Side-chain replacements in a minibinder against a bacterial universal stress protein

The target, a bacterial universal stress protein: MLPHYKKILFATDLSAGAPEVLRHAISLARAYQSEVEILHVLPDINPSVINEVALVMGTDQLAEYELAHTDDVIDTIRQQIQHLAAQELAEHPDDLARIQAIEVHHGPPAATILEEADRYGADLLILGAHGREKLEYALLGSVAKRVMLHATMPVLLVHLDKS

The starting minibinder, 84 residues long: SKLEKLEERLAELEEEKESYEYLIEILMYYFPERRKKIKDKKDKKKLKKKVKKMYKFLIKKIDKVLEQIEEVEEEIEEVEEEEQ

In silico complex, binder last:
């Protein structure tokens, strides 16, 4: 029996390539008449990193960011993801409607992605590979490895073309 | 054991890296919205300068921690070879 993808979870790291990975998720959702959930995970901040950053920015600014209502940060990021999706799919409003939810959660990234995939009932999990100039580190690279090792559903890793 | 200590060190480095990545997200996605609410032009400019400085600091720290992760991964491989 060939697989049917009805619930697609797209886990994004909000890199510059995220709109292109979203287009892949939406293209598959169109082909299979799927729902899409977009997930972004916010990791917890290590206290030793807080101390280092306070030396550069001053304790008032960093404390305000970290102590300023975590819900406010989550809402801001959710709105940014919504705007990115609306911009990317501006010419495809029917496809924008395939996005059933945008979730932003705190927690360990790989574990949180896997828990959300299970909760949502995802039959396909889509992750982006990092390919960006401005952020030369792998935001989702080690997370993608851990997700692929433990996932119970198919995982699609989207590599981005430079051209 | 030696392997356990190396794996603990690797987990610590990964957690540190994730913290820097989260702060970059705050600078990129949350901070512009906060900056729009600041009315004093001098305060806006000072905050923008601090954010640029912080972004450069965080990128440098991420590059350093990635190098440290690679070093720990090499040590783990060496220890595993010695146990064979």
């Amino acid at each position: 029996m060939l697989p049917h993808y009805k619930k697609i979870l797209f886990a994004t790291d909000l890199s510059a390539g995220a709109p292109e990975v979203l287009r892949h998720a939406i293209s598959l959702a169109r082909a299979y008449q799927s729902e899409v959930e977009i997930l972004h995970v916010l990791p917890d901040i290590n206290p030793s990193v807080i101390n280092e950053v306070a030396l550069v920015m001053g304790t008032d600014q960093l404390a305000e960011y970290e102590l300023a209502h975590t819900d406010d940060v989550i809402d801001t990021i959710r709105q940014q993801i919504q705007h990115l999706a609306a911009q990317e799919l501006a010419e495809h409003p029917d496809d924008l409607a395939r996005i059933q939810a945008i979730e932003v959660h705190h927690g360990p990234p790989a574990a949180t992605i896997l828990e959300e995939a299970d909760r949502y009932g995802a039959d396909l999990l889509i992750l982006g590979a990092h390919g960006r100039e401005k952020l030369e580190y792998a935001l989702l690279g080690s997370v993608a490895k851990r997700v692929m090792l433990h996932a119970t559903m198919p995982v699609l890793l989207v590599h981005l073309d430079k051209s | 054991s030696k392997l356990e200590k190396l794996e603990e060190r690797l987990a610590e480095l990964e957690e540190e890296k994730e913290s820097y990545e989260y702060l970059i997200e705050i600078l990129m996605y949350y901070f512009p919205e906060r900056r729009k609410k600041i009315k004093d032009k001098k305060d806006k400019k000072k905050l923008k300068k601090k954010v640029k400085k912080m972004y450069k600091f965080l990128i440098k720290k991420i590059d350093k921690v990635l190098e440290q992760i690679e070093e720990v991964e090499e040590e783990i491989e060496e220890v595993e070879e010695e146990e064979q």

The binder's first helix lies along the target loop from Pro43 to Asn46 and reaches target Leu14, His40 and the helix bearing Asp72, Val73 and Thr76. Its second helix meets the target helix carrying Glu52, Val53, Val56 and Met57. All structures and outcomes here are computed predictions about the interface, not measurements.

Each step alters the parent, meaning the best design so far. Replacements are always in the binder, and target residues are identified as such.

Q: In step 1, p.Phe57Val shrinks a second-helix residue that rests against target Glu52 and Val56. Should the variant be considered a downgrade from the parent?

A: No, it is predicted to be essentially a lateral move, and the parent stays. Valine keeps the contact with target Val56 but loses Glu52, while binder Lys50 gains a hydrogen bond to target Gln61. The full ring appears dispensable here.

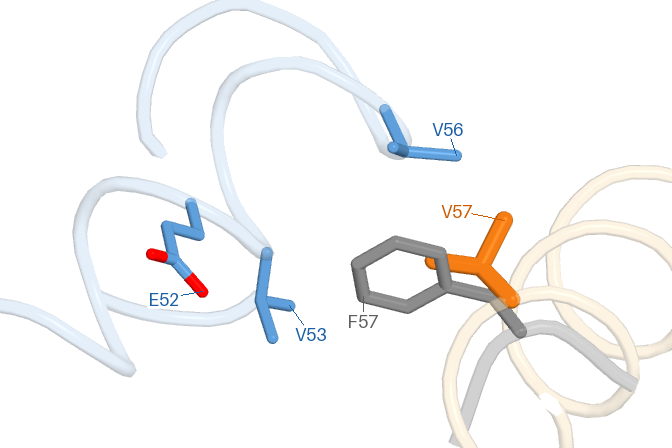
Close-up of p.Phe57Val with target Glu52, Val53 and Val56, showing the old side chain in gray, the new one in orange and target residues in blue. Here and below, any dashes link polar atoms that lie close in one sampled model; only those that persist from model to model count as bonds in the text.

Q: Step 2 pairs p.Glu18Tyr with p.Glu21Gln in the first helix. Glu18 lies against target Pro43 and Pro109 and forms a salt bridge with Arg146, while Glu21 only grazes target residues 137 to 139. Would the pair hurt binding?

A: No, no real effect is expected, and neither is kept. Tyr18 retains both proline contacts and adds target Val143, which may offset the lost salt bridge. Gln21 remains peripheral.

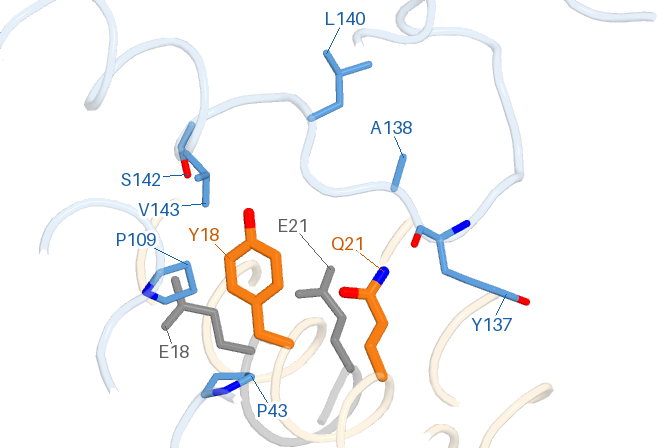
Close-up of p.Glu18Tyr and p.Glu21Gln with target residues including Pro43, Pro109, Ala138 and Val143.

Q: Step 3, p.Tyr55Phe, removes the hydroxyl from a second-helix residue that just brushes target Leu135. Does it make the binder bind better?

A: No, predicted binding stays about the same, and the parent stands. Phe55 has no consistent target contact, suggesting that the hydroxyl has little to do at the interface.

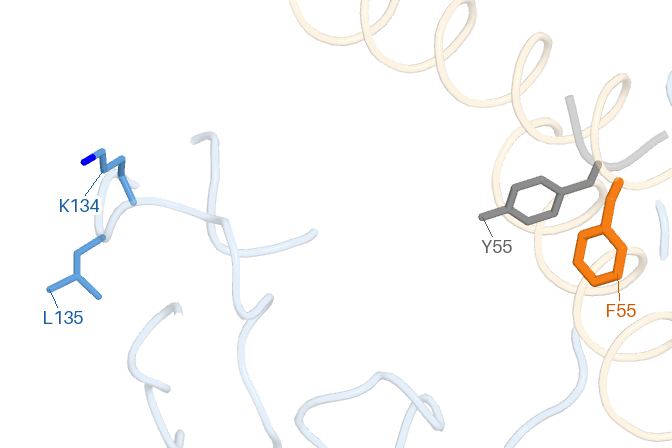
Close-up of p.Tyr55Phe with target Lys134 and Leu135.

Q: In step 4, p.Tyr22Ile replaces a first-helix ring nestled against target Leu42, Pro43, Ile45 and His106. Does it leave binding intact?

A: No, it is predicted to impair binding, so Tyr22 stays. The variant cannot be placed reliably on the target. A shorter, branched side chain probably cannot cover this largely nonpolar patch as the broad ring does.

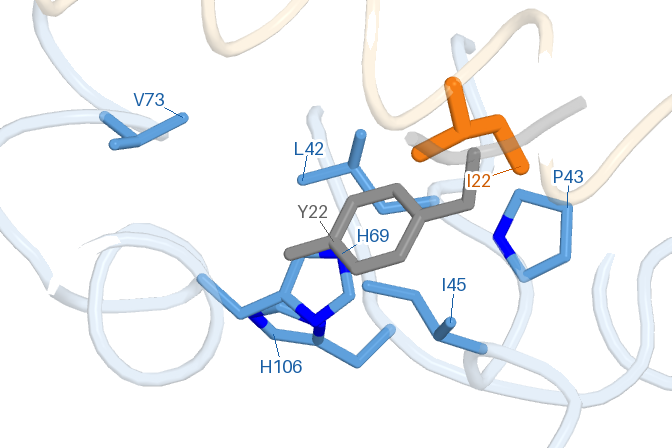
Close-up of p.Tyr22Ile with target residues including Leu42, Pro43, Ile45 and His106.

Q: Step 5 is p.Lys61Leu, at a second-helix lysine that forms a salt bridge with target Glu52. Is it likely to improve, impair or maintain binding?

A: It likely impairs binding, by the prediction, and is dropped. No dependable arrangement of the complex emerges. Leucine cannot pair with a carboxylate, so loss of the charge pair is a plausible cause.

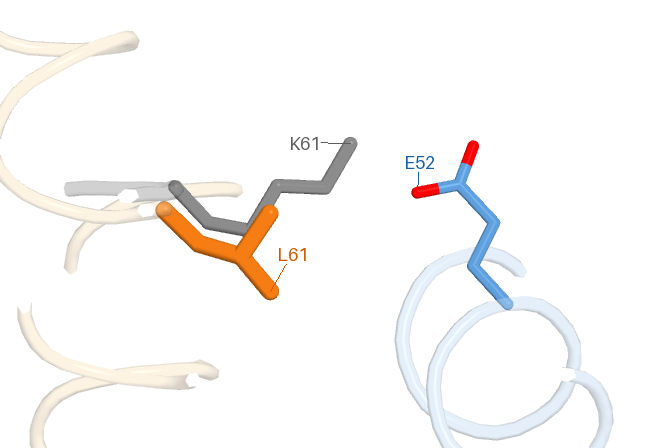
Close-up of p.Lys61Leu with target Glu52.

Q: Step 6 combines p.Lys17Leu and p.Ile26Leu in the first helix. Lys17 hardly reaches target Ser142, and Ile26 leans on target Tyr65. Should this variant count as a downgrade?

A: No, it is a predicted upgrade, and both replacements enter the parent. Leu17 makes no consistent contact, while Leu26 meets target Val73 as the binder shifts. Binder Glu14 engages target Ser142 more closely, and binder Glu25 gains target Leu14. In exchange, binder Glu18 loses its salt bridge and binder Ser19 loses some loop contacts. The new seating may fit better, but neither replacement can be credited alone.

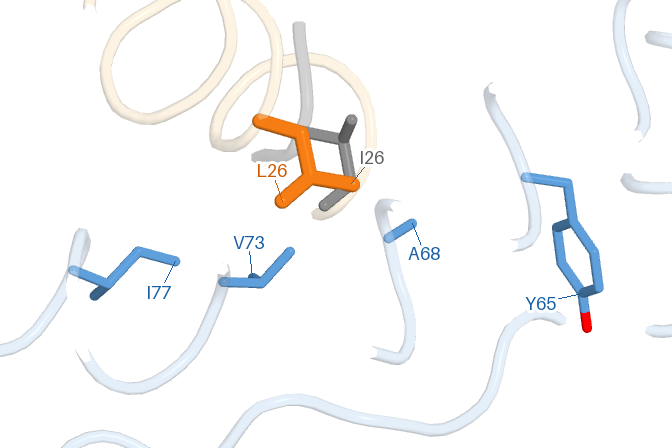
Close-up of p.Ile26Leu with target Tyr65, Ala68, Val73 and Ile77.

Q: In step 7, p.Leu66Phe enlarges a second-helix residue that skims target Arg132. Would it hurt how the binder sticks?

A: No, the prediction shows no real effect, and Leu66 stays. The ring only skims target Arg132 and Lys134, probably too lightly to matter, although binder Phe31 picks up contact with target Tyr65.

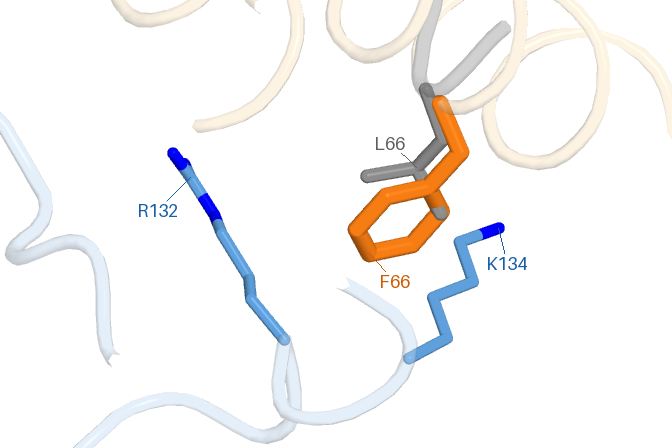
Close-up of p.Leu66Phe with target Arg132 and Lys134.

Q: Step 8 is p.Tyr20Phe. This first-helix tyrosine sits against target Val49 and hydrogen-bonds to target Glu52. Does the replacement make binding better?

A: No, the variant is predicted to bind worse and is set aside. Phe20 still meets target Val49 but cannot make the hydrogen bond, which probably explains the decline. Elsewhere, binder Leu23 gains target Tyr65 and binder Lys50 loses target Met57.

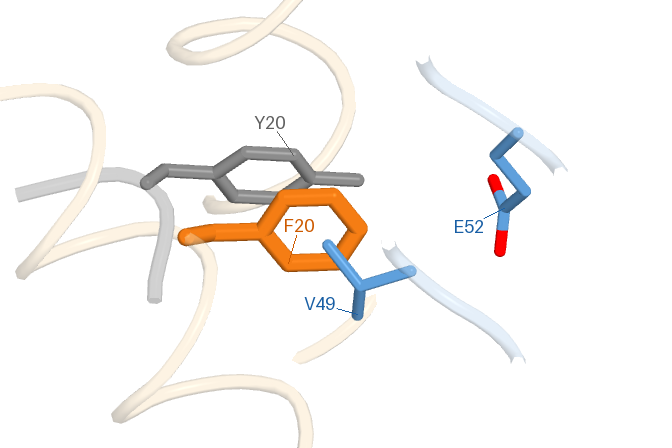
Close-up of p.Tyr20Phe with target Val49 and Glu52.

Q: In step 9, p.Lys53Glu reverses the charge of a second-helix residue that touches target Val56 and hydrogen-bonds to its backbone. Does binding remain intact?

A: Yes, predicted binding is essentially untouched, and the parent is retained. Glu53 loses its hold on the target, and binder Glu14 loses a backbone hydrogen bond. Gains elsewhere may compensate: binder Leu23 and Phe31 meet target Tyr65, and binder Arg34 pairs with target Glu64.

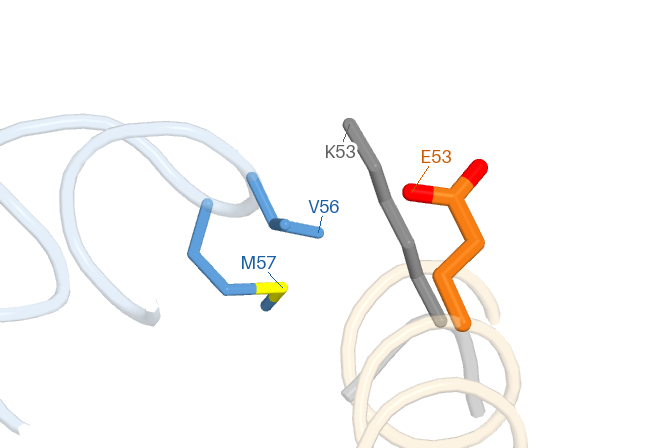
Close-up of p.Lys53Glu with target Val56 and Met57.

Q: Step 10, p.Glu25Lys, reverses a charge in the first helix. Glu25 lies among target Leu14, His40 and Ile77, with a hydrogen bond to the histidine. Should binding improve, weaken or hold?

A: It is expected to weaken, so Glu25 stays. Lysine bonds to the backbone of target Asp13 instead, the binder shifts, and binder Tyr30 loses target Asp72 and Thr76. The glutamate's link to the histidine seems to help position the helix.

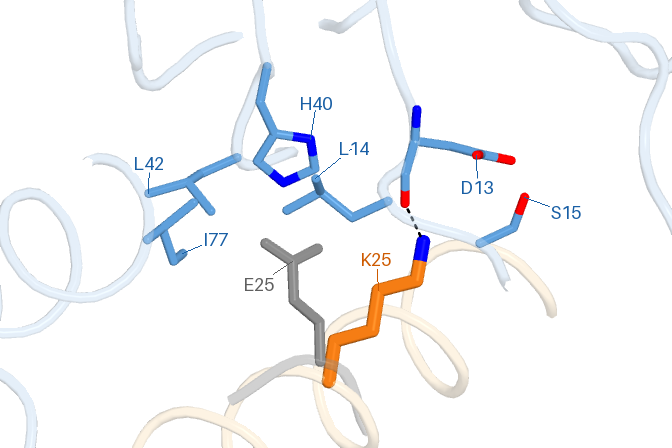
Close-up of p.Glu25Lys with target residues including Asp13, Leu14, His40 and Ile77.

Q: In step 11, p.Leu47Glu puts a charge at a second-helix position with no regular target contact. Is the variant a downgrade?

A: No, it is computed to be a lateral move and is not kept. Glu47 also has no regular partner. Binder Glu14 loses its bond to the backbone of target Ser142, and binder Lys50 loses target Met57, apparently at little cost.

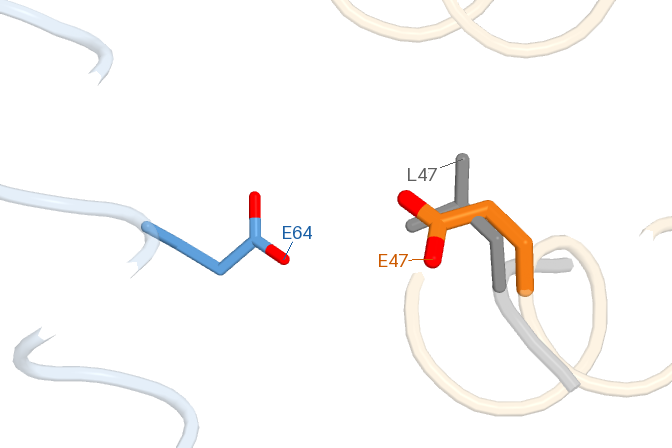
Close-up of p.Leu47Glu with target Glu64.

Q: Step 12, p.Leu47Ile, exchanges the same unengaged leucine for its isomer. Would that hurt binding?

A: Yes, it is predicted to hurt, and Leu47 stays. Ile47 has no lasting contact either, so the local contacts do not explain the result. The effect may be indirect, since binder Glu14 loses its hydrogen bonds to target Ser142 and binder Glu25 loses target Leu14.

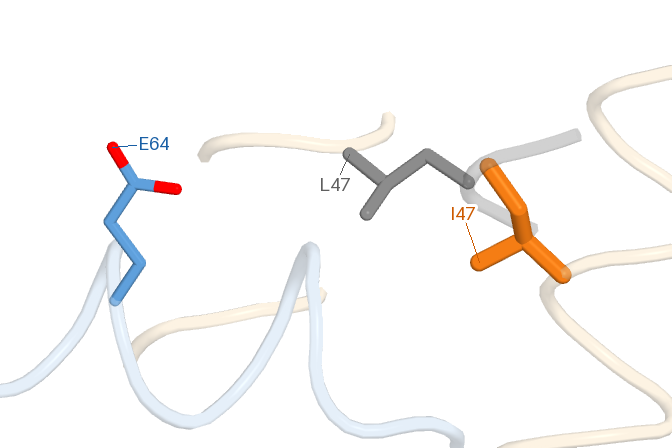
Close-up of p.Leu47Ile with target Glu64.

Q: In step 13, p.Leu26Phe puts a ring where the first-helix leucine meets target Val73. Does the binder bind better?

A: No, it is predicted to bind far worse, and Leu26 stays. The variant finds no reliable placement. Both isoleucine and leucine are accommodated here, so the larger, rigid ring probably crowds the site.

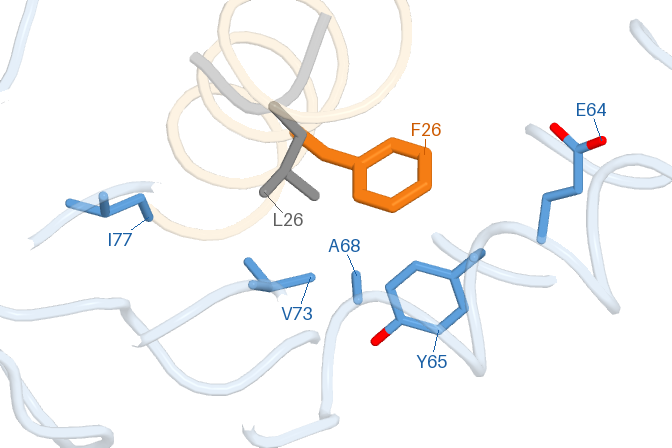
Close-up of p.Leu26Phe with target residues including Tyr65, Ala68, Val73 and Ile77.

Q: Step 14 combines p.Glu25His and p.Tyr30Asn in the first helix. Glu25 hydrogen-bonds to target His40, while Tyr30 bonds to target Asp72 and covers Val73 and Thr76. Does the pair leave binding intact?

A: No, it severely impairs predicted binding, and both are discarded. The modelled complex is too uncertain to assign contacts. Disturbing two residues that combine packing with hydrogen bonding is a likely cause, though their shares cannot be separated.

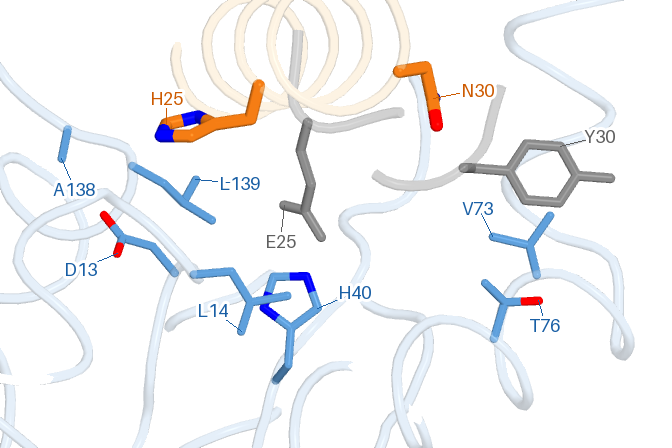
Close-up of p.Glu25His and p.Tyr30Asn with target residues including Leu14, His40, Val73 and Thr76.

Q: Step 15 is p.Arg34Trp, late in the first helix, where the parent's arginine has no stable target contact. Will it improve, impair or maintain binding?

A: It is expected to impair binding greatly, so Arg34 stays. No trustworthy bound arrangement emerges, and the parent's contacts offer no explanation. A bulky ring may fit poorly where a flexible, charged chain is tolerated.

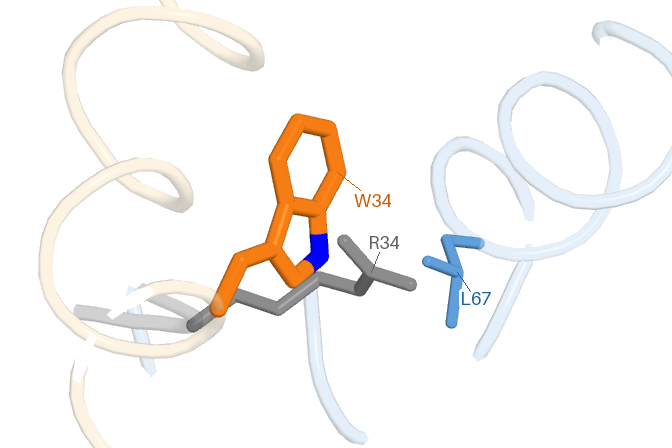
Close-up of p.Arg34Trp, laid onto the parent's pose, with target Leu67.

Q: In step 16, p.Glu15Ser shortens a first-helix residue that only glances off target Asn46. Should this be considered a downgrade?

A: No, it is a predicted upgrade, and Ser15 joins the parent. Serine hydrogen-bonds to target Asn46, and binder Glu16 gains a bond to target Ser48. A short polar side chain seems to suit the distance to this loop.

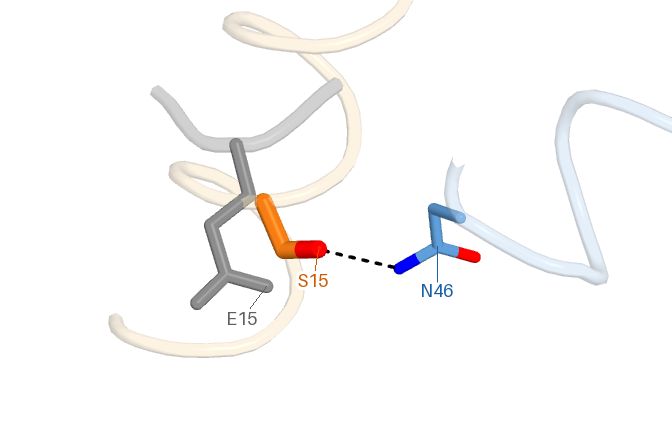
Close-up of p.Glu15Ser with target Asn46.

Q: Step 17, p.Lys50Phe, replaces a second-helix lysine resting on target Met57. Would it hurt how the binder sticks?

A: No, it is predicted to help, and Phe50 is kept. The ring contacts target Met57, Gln61, Leu62 and Tyr65, a largely nonpolar patch that probably suits it better than lysine. Binder Leu47 now reaches target Tyr65, and binder Arg34 bonds to the backbone of target Glu64 and Tyr65, although binder Glu16 loses its bond to target Ser48.

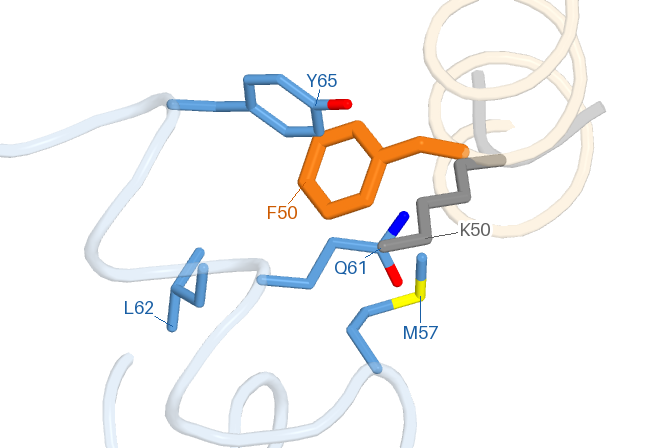
Close-up of p.Lys50Phe with target Met57, Gln61, Leu62 and Tyr65.

The best design overall carries p.Glu15Ser, p.Lys17Leu, p.Ile26Leu and p.Lys50Phe. It is predicted to bind far better than the starting design, and its interface is modelled with confidence.

Its sequence: SKLEKLEERLAELESELESYEYLIELLMYYFPERRKKIKDKKDKKKLKKFVKKMYKFLIKKIDKVLEQIEEVEEEIEEVEEEEQ

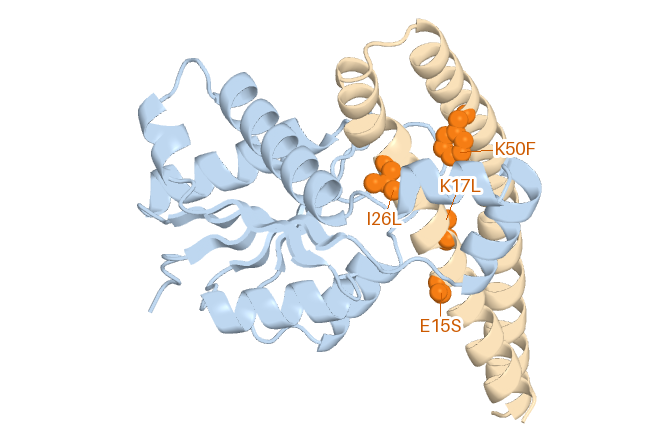
The final complex, with the target in pale blue, the binder in pale orange and side chains that differ from the start as orange spheres.

Along the binder's first helix, the predictions favor a broad ring at position 22 against target Leu42, Pro43 and Ile45, and a moderately sized aliphatic residue at 26, where leucine is favored together with Leu17. They also favor well-placed hydrogen bonds: Ser15 to target Asn46, Tyr20 to target Glu52 and Glu25 to target His40. Binder Tyr30, bonded to target Asp72, probably belongs in this group, though it is never replaced alone. On the second helix, they favor an aromatic residue at 50 for the patch around target Met57 and Tyr65, and a positive charge at 61 opposite target Glu52.

The predictions argue against bulky rings at binder positions 26 and 34, isoleucine at 22 or 47, lysine at 25, and removing the hydroxyl at 20 or the charge at 61. The replacements tried at 18, 21, 53, 55, 57 and 66 make little difference, but positions 34 and 47 suggest that a residue without a clear target contact is not necessarily free to change.